# A minibinder against an Hpt domain: reading the interface

The target was an Hpt domain-containing protein from Candidatus Kryptonium thompsoni, and the starting design was a 94-residue minibinder.

Target sequence: MGDIPADEWKKLIKFFIDTAEEKVNQMKKALETKDLKVIQLYAHQLKGSGEAFGFQEITEISELIEQKCILDSCSDDELCKMIQKLSDTIEKFKSRYIN

Starting binder sequence: MSEKEKILKALKKAKKDEAEEAKEMRENGEPVEVVDAAKIYVGIQDIAAKVAYMSDDKEGIKEAFDKLIEEAKKKGFKKIVKKLEKIKEKALSQ

Folding the sequences together gives this model.
């Protein structure tokens, strides 16, 4: 990462943030129909890309959401709050790195 | 090992092979942007998640492979295109 030109680094972060926003939007839609399998899918994908790009907080929230979906172990309200926390975290990084 | 596990193993190896192809392209003087290599890497990883969790959605898996293969072709990732086509064929034959 330290050897990447600043303009390439910005493109990389923008790619991650844009795809993360899209996946969170899909999770929110899937929650409306209680489709835990779709929420699990997108949470797993965000965990993977968060690890790859070094976004530890996004990775950790995504892993928690995935685990709750696998176990079917939380209410819709709890899941909504975790997805919203993930959304808020992504917005925090967007403001920091993209403006 | 199950066929699903074999496909997942092949996709994990394809991520490594894609990273190596990007490195080879740069060493050969080809203009490879970091973001384009990252898009392909993440695309492979995302397909692996679909195979793992949505294996019965064959149409969705086919669409994800086709989109990624087209993107890899546009960016000149010739080796990974061939590997992804082979893995796609195996994944959809189940």
């Amino acid at each position: 990462m330290g050897d990447i030109p600043a303009d390439e680094w910005k493109k990389l972060i923008k790619f991650f943030i844009d795809t993360a926003e899209e996946k969170v939007n899909q999770m929110k839609k899937a929650l409306e129909t209680k489709d835990l399998k779709v929420i699990q899918l997108y949470a797993h994908q965000l965990k993977g890309s968060g690890e790859a790009f070094g976004f530890q907080e996004i990775t950790e929230i995504s892993e928690l959401i995935e685990q709750k979906c696998i176990l079917d172990s939380c209410s819709d309200d709890e899941l909504c709050k975790m997805i919203q926390k993930l959304s808020d975290t992504i917005e925090k990084f967007k403001s920091r790195y993209i403006n | 090992m199950s066929e699903k596990e074999k496909i997942l193993k092949a996709l994990k190896k394809a991520k490594k092979d894609e990273a190596e192809e990007a490195k080879e392209m740069r060493e050969n003087g080809e203009p490879v942007e970091v973001v384009d290599a990252a898009k392909i890497y993440v695309g492979i990883q995302d397909i692996a998640a679909k195979v793992a969790y949505m294996s019965d959605d064959k149409e969705g898996i086919k669409e994800a492979f086709d989109k990624l293969i087209e993107e890899a072709k546009k960016k000149g990732f010739k080796k990974i295109v061939k590997k992804l086509e082979k893995i796609k064929e195996k994944a959809l034959s189940q």

The site lay mostly on the target's helices. At one end, target L12, F15 and F53 formed a hydrophobic patch bordered by the charged E8 and K11. From there the surface ran past target G48, Q45 and K23 to H44, L41 and K37. The binder laid its second helix along this stretch, with a loop residue making contact at either end.

All structures and outcomes here are model predictions, and none has been tested experimentally. Each step made one substitution in the baseline, meaning the best design up to that point, and was compared with it.

## The hydrophobic patch around target F15

Step 1 was V35→T. Binder V35, near the start of helix 2, rested against target K11, L12 and F15. In terms of predicted binding, the substitution left the binder inferior to the baseline. T35 still reached K11 and L12 but lost F15, and binder Q45 lost its hydrogen bond to the backbone of target G48. Threonine has nearly the shape of valine, with a hydroxyl in place of one methyl, so the likely cost was polarity beside an aromatic ring.

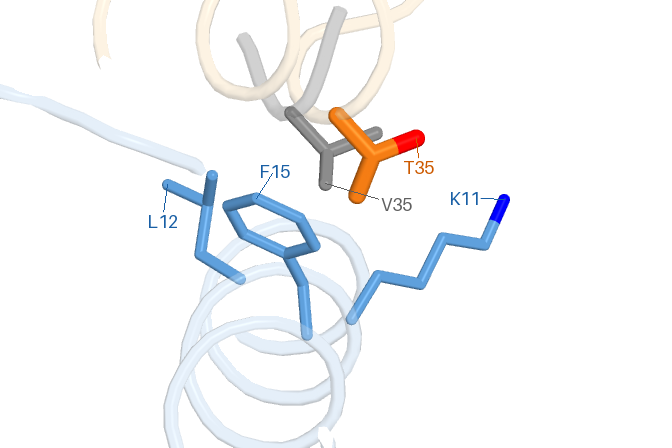
V35→T is shown with target K11, L12 and F15, with the old side chain in gray, the new one in orange and target residues in blue. Dashes in these pictures mark polar contacts in a single prediction; a bond that most other predictions lack is treated as absent in the text.

Step 2, K39→R, changed a binder lysine that lay against target F15. When arginine was introduced, the model showed roughly steady binding. R39 kept the F15 contact, although binder A49 lost touch with target Q45. Both side chains carry a positive charge on a long, partly nonpolar stalk, and either could plausibly lie along the ring. The baseline kept its lysine.

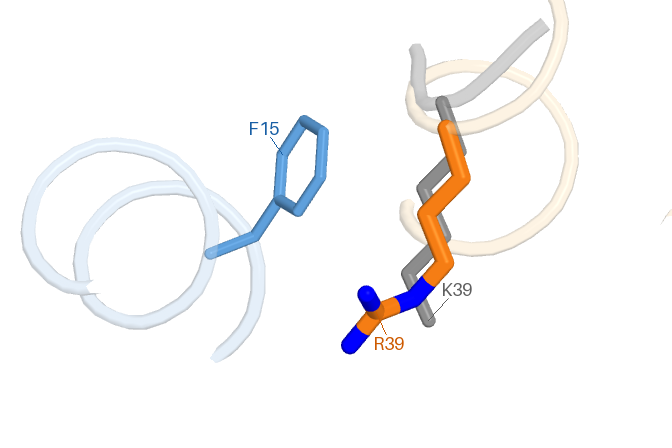
K39→R is shown beside target F15.

Step 3 was A38→Y, at a binder alanine whose methyl group met target F53. For this substitution, the model expected binding to fall steeply. Y38 reached target L12, A52 and F53, but its neighbors paid for it: binder V35 lost F15, V42 lost F53, and binder Q45 lost its hydrogen bond to G48. The ring probably acted as a wedge, making contacts of its own while propping the helix away from the target.

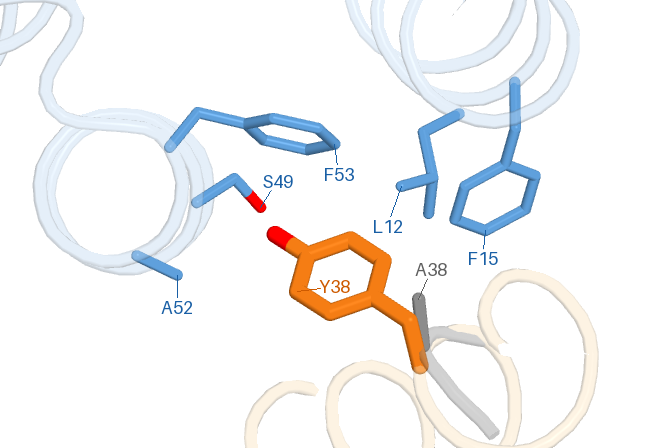
A38→Y is shown among target L12, F15, S49, A52 and F53.

Step 4, A38→L, put an aliphatic side chain in place of the same methyl next to target F53. With leucine in place, the target was predicted to be engaged far worse than by the baseline. L38 touched target L12 and F53, while binder V34 came off L12 and both V35 and V42 came off F15. Leucine suits a hydrophobic patch chemically, so the trouble was most likely its size.

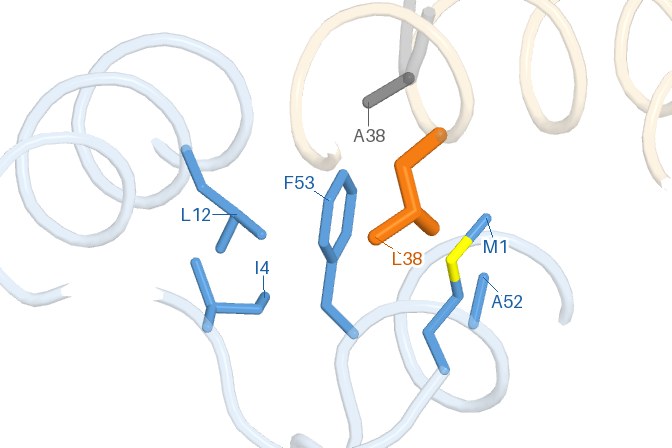
A38→L is shown with target M1, I4, L12, A52 and F53.

Step 5, K39→A, shortened the binder side chain lying along target F15 to a single methyl. In terms of modelled binding, this left the binder on par with the baseline, and it was not kept. A39 still touched F15, which suggested that the contact needed neither the length nor the charge of lysine. Further along, binder Q45 parted from target G48 and A49 from target Q45, at no evident net cost.

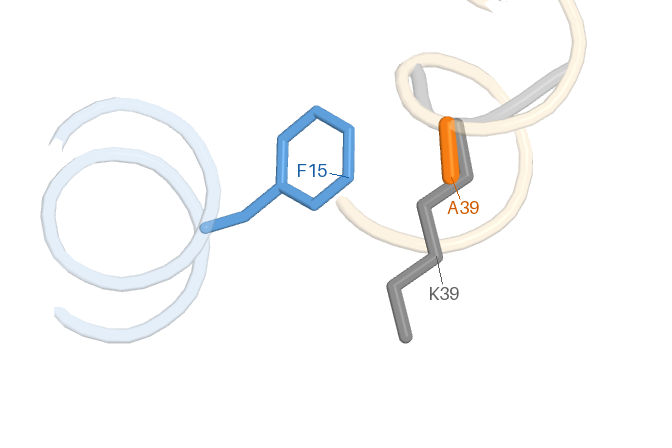
K39→A is shown next to target F15.

## Along helix 2, from target F15 to H44

Step 6 was A49→K. Binder A49 sat against the side of target Q45. Once lysine was introduced, the prediction was for much looser binding. The model could not place this variant on the target with confidence, so there were no new contacts to interpret. An alanine in direct contact often marks a close approach between helices, and a long, charged side chain may simply have had nowhere to go.

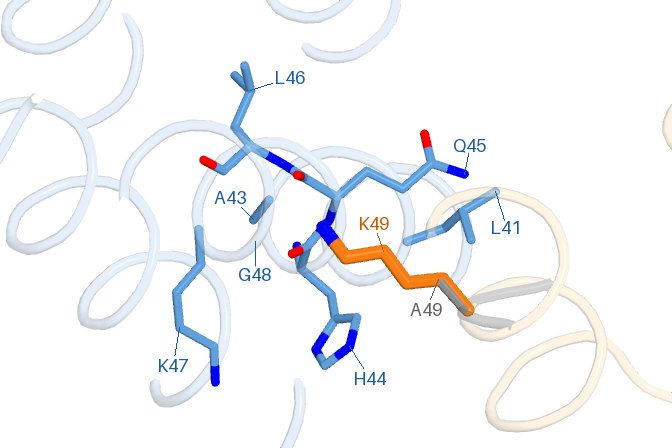
A49→K is overlaid on the earlier design's pose, near target L41, H44, Q45, K47 and G48.

Step 7, K39→L, returned to the binder lysine beside target F15. For leucine, the model expected binding to fall. L39 kept the F15 contact, while binder Q45 lost both its hydrogen bond and its packing with target G48. The alanine variant had lost those too without a penalty, so the contacts did not explain this result. A larger nonpolar group beside an aromatic ring was evidently no guarantee of improvement.

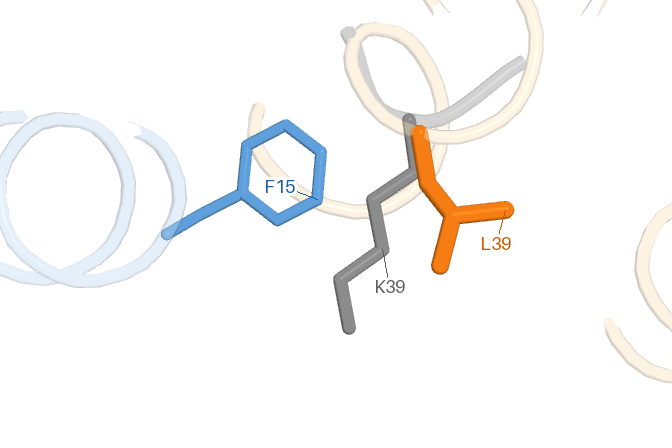
K39→L is shown alongside target F15.

Step 8 was Y53→L, at the end of helix 2. Binder Y53 leaned on target H44 and formed hydrogen bonds with H44 and E66. With leucine in place, the target was predicted to be engaged better than by the baseline. L53 gave up the hydrogen bonds and nestled against target Q40, L41 and H44, while binder A49 lost its contact with target Q45. Hydrogen bonds near the surface often earn little, because water makes them equally well, and covering nonpolar surface around L41 was probably worth more. This variant became the baseline.

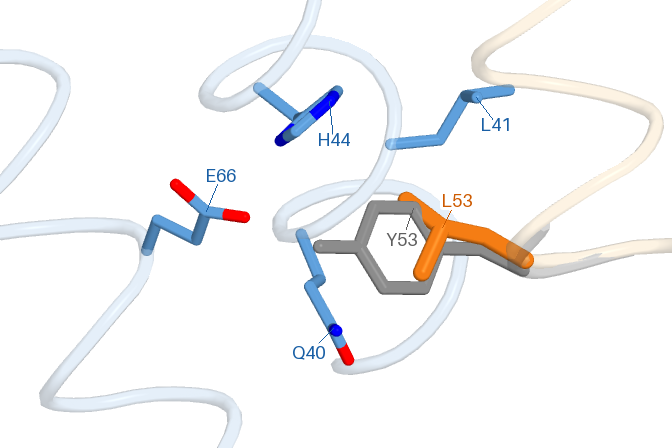
Y53→L is shown with target Q40, L41, H44 and E66.

Step 9, Q45→G, removed a binder side chain that lay over target G48 and hydrogen-bonded to its backbone. In terms of computed binding, the variant was on par with the baseline. G45 made no lasting contact with the target. Since glycine also tends to weaken helices, the lack of a penalty suggested that the glutamine contributed little, and that losing its hydrogen bond was a poor explanation for the earlier declines. The baseline retained Q45.

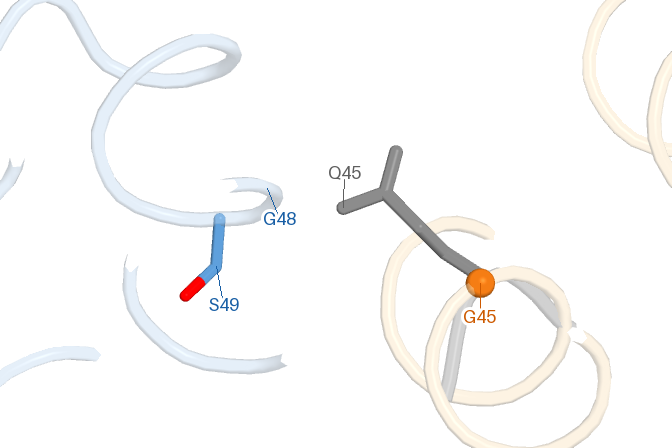
Q45→G is shown opposite target G48 and S49.

Step 10 was D46→Y. Binder D46 formed a salt bridge with target K23, and met target Q45 through both packing and a backbone hydrogen bond. When tyrosine was introduced, the model showed far looser binding, and it found no reliable arrangement for the complex. The substitution removed the charge that complemented K23 and added a bulky ring in the same stroke. Either could have been responsible, and this variant could not separate them.

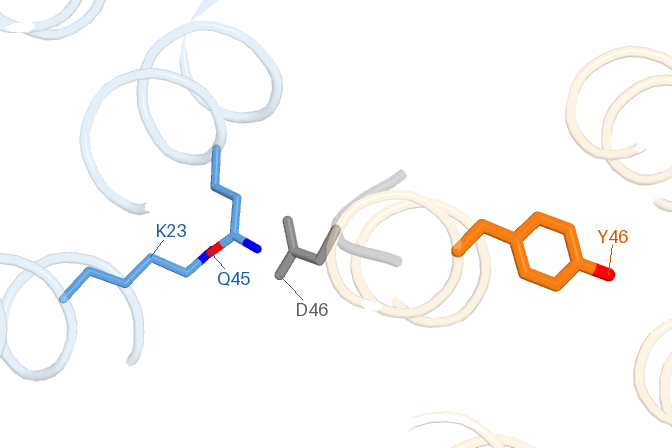
D46→Y is overlaid on the earlier design's pose, with target K23 and Q45.

## The first turns of helix 2

Step 11, V35→D, replaced the binder valine that rested on target K11, L12 and F15. For aspartate, the model expected binding to fall sharply. D35 only grazed those residues, although binder A38 picked up a contact with F15. A carboxylate might have paired with K11, but no salt bridge appeared. Stripping water from a charge beside L12 and F15 is costly, and together with the milder loss from threonine, this suggested that position 35 needed a nonpolar side chain.

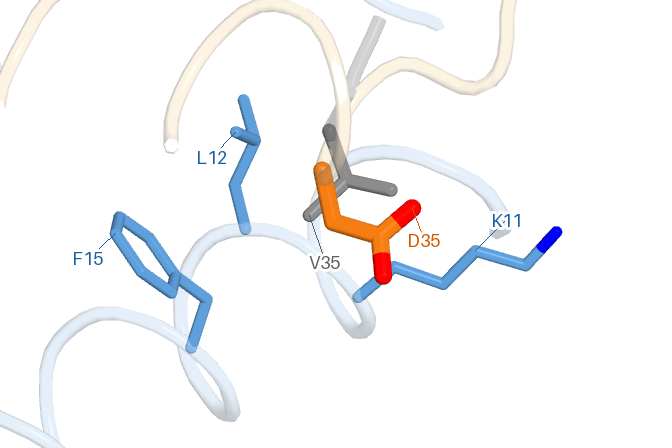
V35→D is shown with target K11, L12 and F15.

Step 12 was A38→I. In the current baseline, binder A38 only brushed target L12, F15 and F53. With isoleucine in place, the target was predicted to be engaged worse than by the baseline. I38 reached target M1, L12 and F53, and binder V34 and V35 gained backbone hydrogen bonds to target E8. However, V34 lost L12, V35 lost F15, V42 lost F53, and binder E33 came close to the like charge of E8. As with tyrosine and leucine, added bulk seemed to unseat the neighboring valines. A residue with only faint contacts did not necessarily have room to grow.

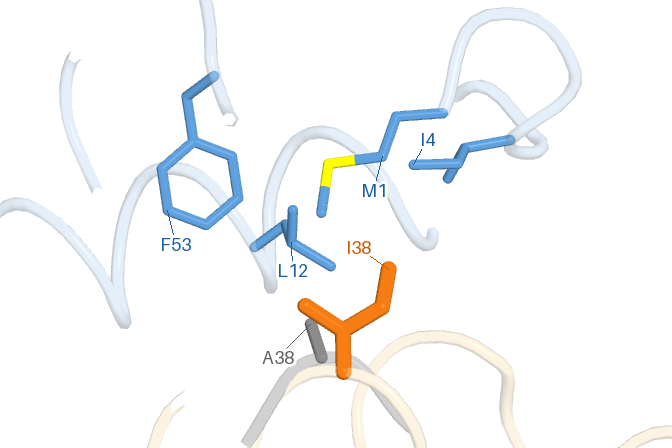
A38→I is shown among target M1, I4, L12 and F53.

Step 13 repeated K39→R, now in the baseline carrying L53, where binder K39 still lay against target F15. In terms of predicted binding, arginine again left the binder on par with the baseline. R39 held the F15 contact and nothing else changed, supporting the view that these positive residues were interchangeable here. Lysine stayed.

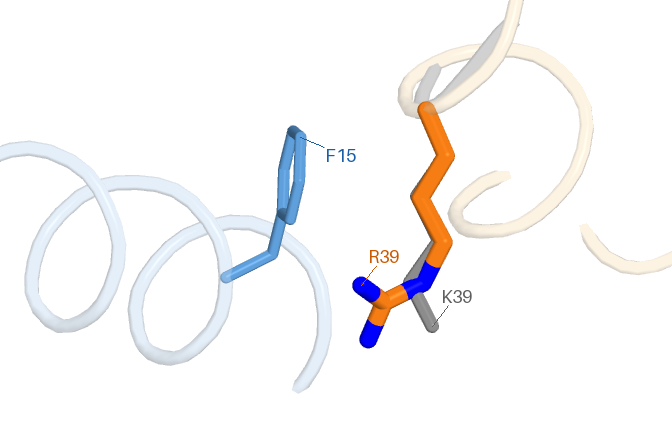
K39→R in the L53 background is shown beside target F15.

## The edge at target E8 and K11

Step 14 was V34→R. Binder V34 touched target E8 and L12, where the hydrophobic patch met its charged rim. When arginine was introduced, the model showed about steady binding. R34 formed a salt bridge with E8 and lay against target I4 and E8, but let go of L12. The new charge pair and I4 contact apparently just offset the lost hydrophobic contact, and the substitution was not carried forward.

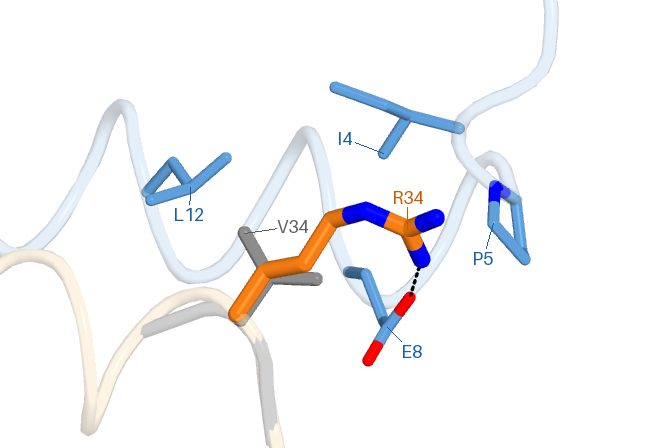
V34→R is shown with target I4, P5, E8 and L12.

Step 15, E33→I, changed the binder loop residue just before helix 2, which formed a salt bridge with target K11. For isoleucine, the model expected binding to fall a long way. I33 made only a glancing contact with target E8, and the binder shifted on the target. Binder V34 gained a backbone hydrogen bond to E8, A38 met target F15 and Y41 met target S49. Meanwhile, binder Q45 left target G48 and D46 lost its salt bridge with target K23. Such distant changes suggested that the pairing of E33 with K11 helped hold the whole helix in register.

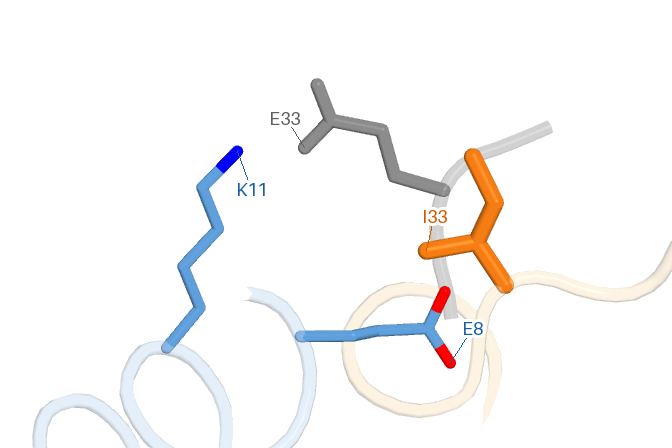
E33→I is shown near target E8 and K11.

Step 16 was V34→L, again at the binder valine touching target E8 and L12. With leucine in place, the target was predicted to be engaged better than by the baseline. L34 kept both contacts, extended to target I4 and made a backbone hydrogen bond to E8. Binder A38 also settled against target F15, and A49 regained target Q45. Arginine had reached I4 while giving up L12, whereas leucine spanned both, which probably explained the difference. Leucine also favors helices more than valine does. This variant became the baseline.

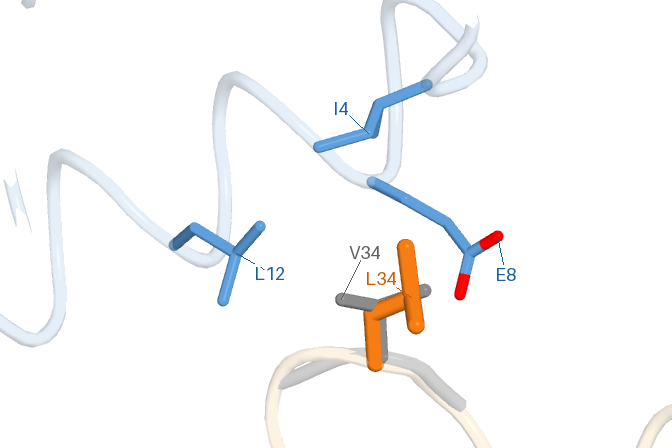
V34→L is shown with target I4, E8 and L12.

Step 17, E33→K, reversed the charge of the binder residue paired with target K11. In terms of predicted binding, this made the binder far inferior to the baseline. The salt bridge was gone, and K33 sat close to the like charge of K11. Repulsion was a likely contributor, but because neutral isoleucine had also fared badly, the loss of the acidic partner was the simplest explanation for both.

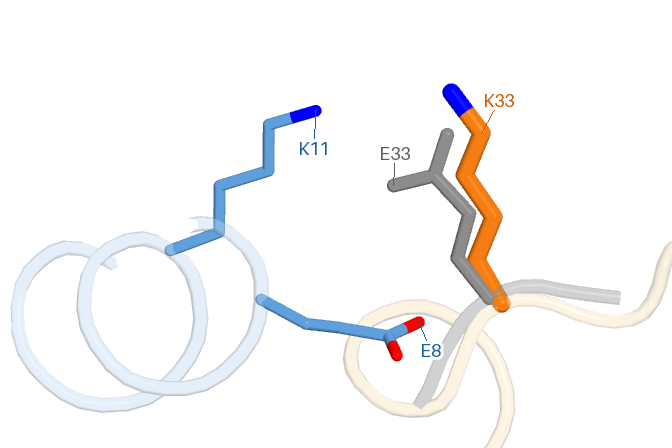
E33→K is shown next to target E8 and K11.

## The complete interface

The best design overall came from step 16 and carried V34→L + Y53→L. Its predicted binding was far better than that of the starting design, and its interface was modelled with confidence.

Final binder sequence: MSEKEKILKALKKAKKDEAEEAKEMRENGEPVELVDAAKIYVGIQDIAAKVALMSDDKEGIKEAFDKLIEEAKKKGFKKIVKKLEKIKEKALSQ

In this complex, binder R26 on helix 1 also formed a salt bridge with target E8, and binder M54 covered target K37, V38 and L41. Neither position was varied, nor were binder V42 and K50, which touched target F15 and L41 respectively.

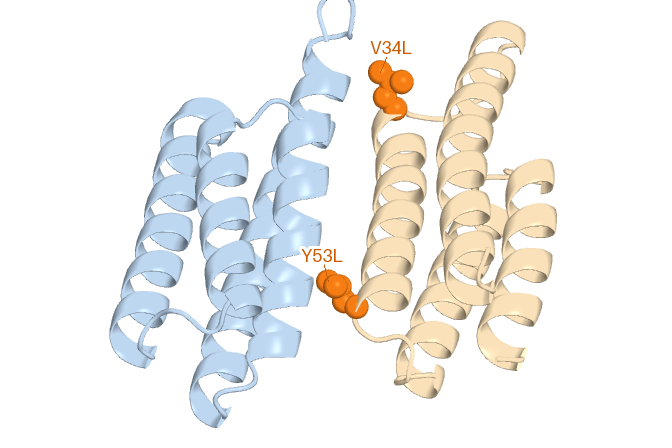
The whole final complex is shown with the target in pale blue, the binder in pale orange and the side chains that differ from the start as orange spheres.

## What this target wants from a binder

The predictions favored a helix held by aliphatic side chains at both ends. At one end, binder L34 spanned target I4 and L12, and V35 supplied a nonpolar contact with target L12 and F15. At the other, L53 fitted against target Q40, L41 and H44, and was preferred to a hydrogen-bonding tyrosine. Between them, the model favored small residues at binder positions 38 and 49, although only lysine was tried at 49.

Acidic residues facing the target's lysines were also favored: binder E33 opposite K11 and, on the evidence of a single bulky replacement, D46 opposite K23. Binder Q45 appeared dispensable, and position 39 accepted lysine, arginine or alanine, though leucine did worse. The changes to avoid, according to these predictions, were polarity or charge at 35, bulk at 38, a long charged side chain at 49, and loss of the acid at 33 or 46.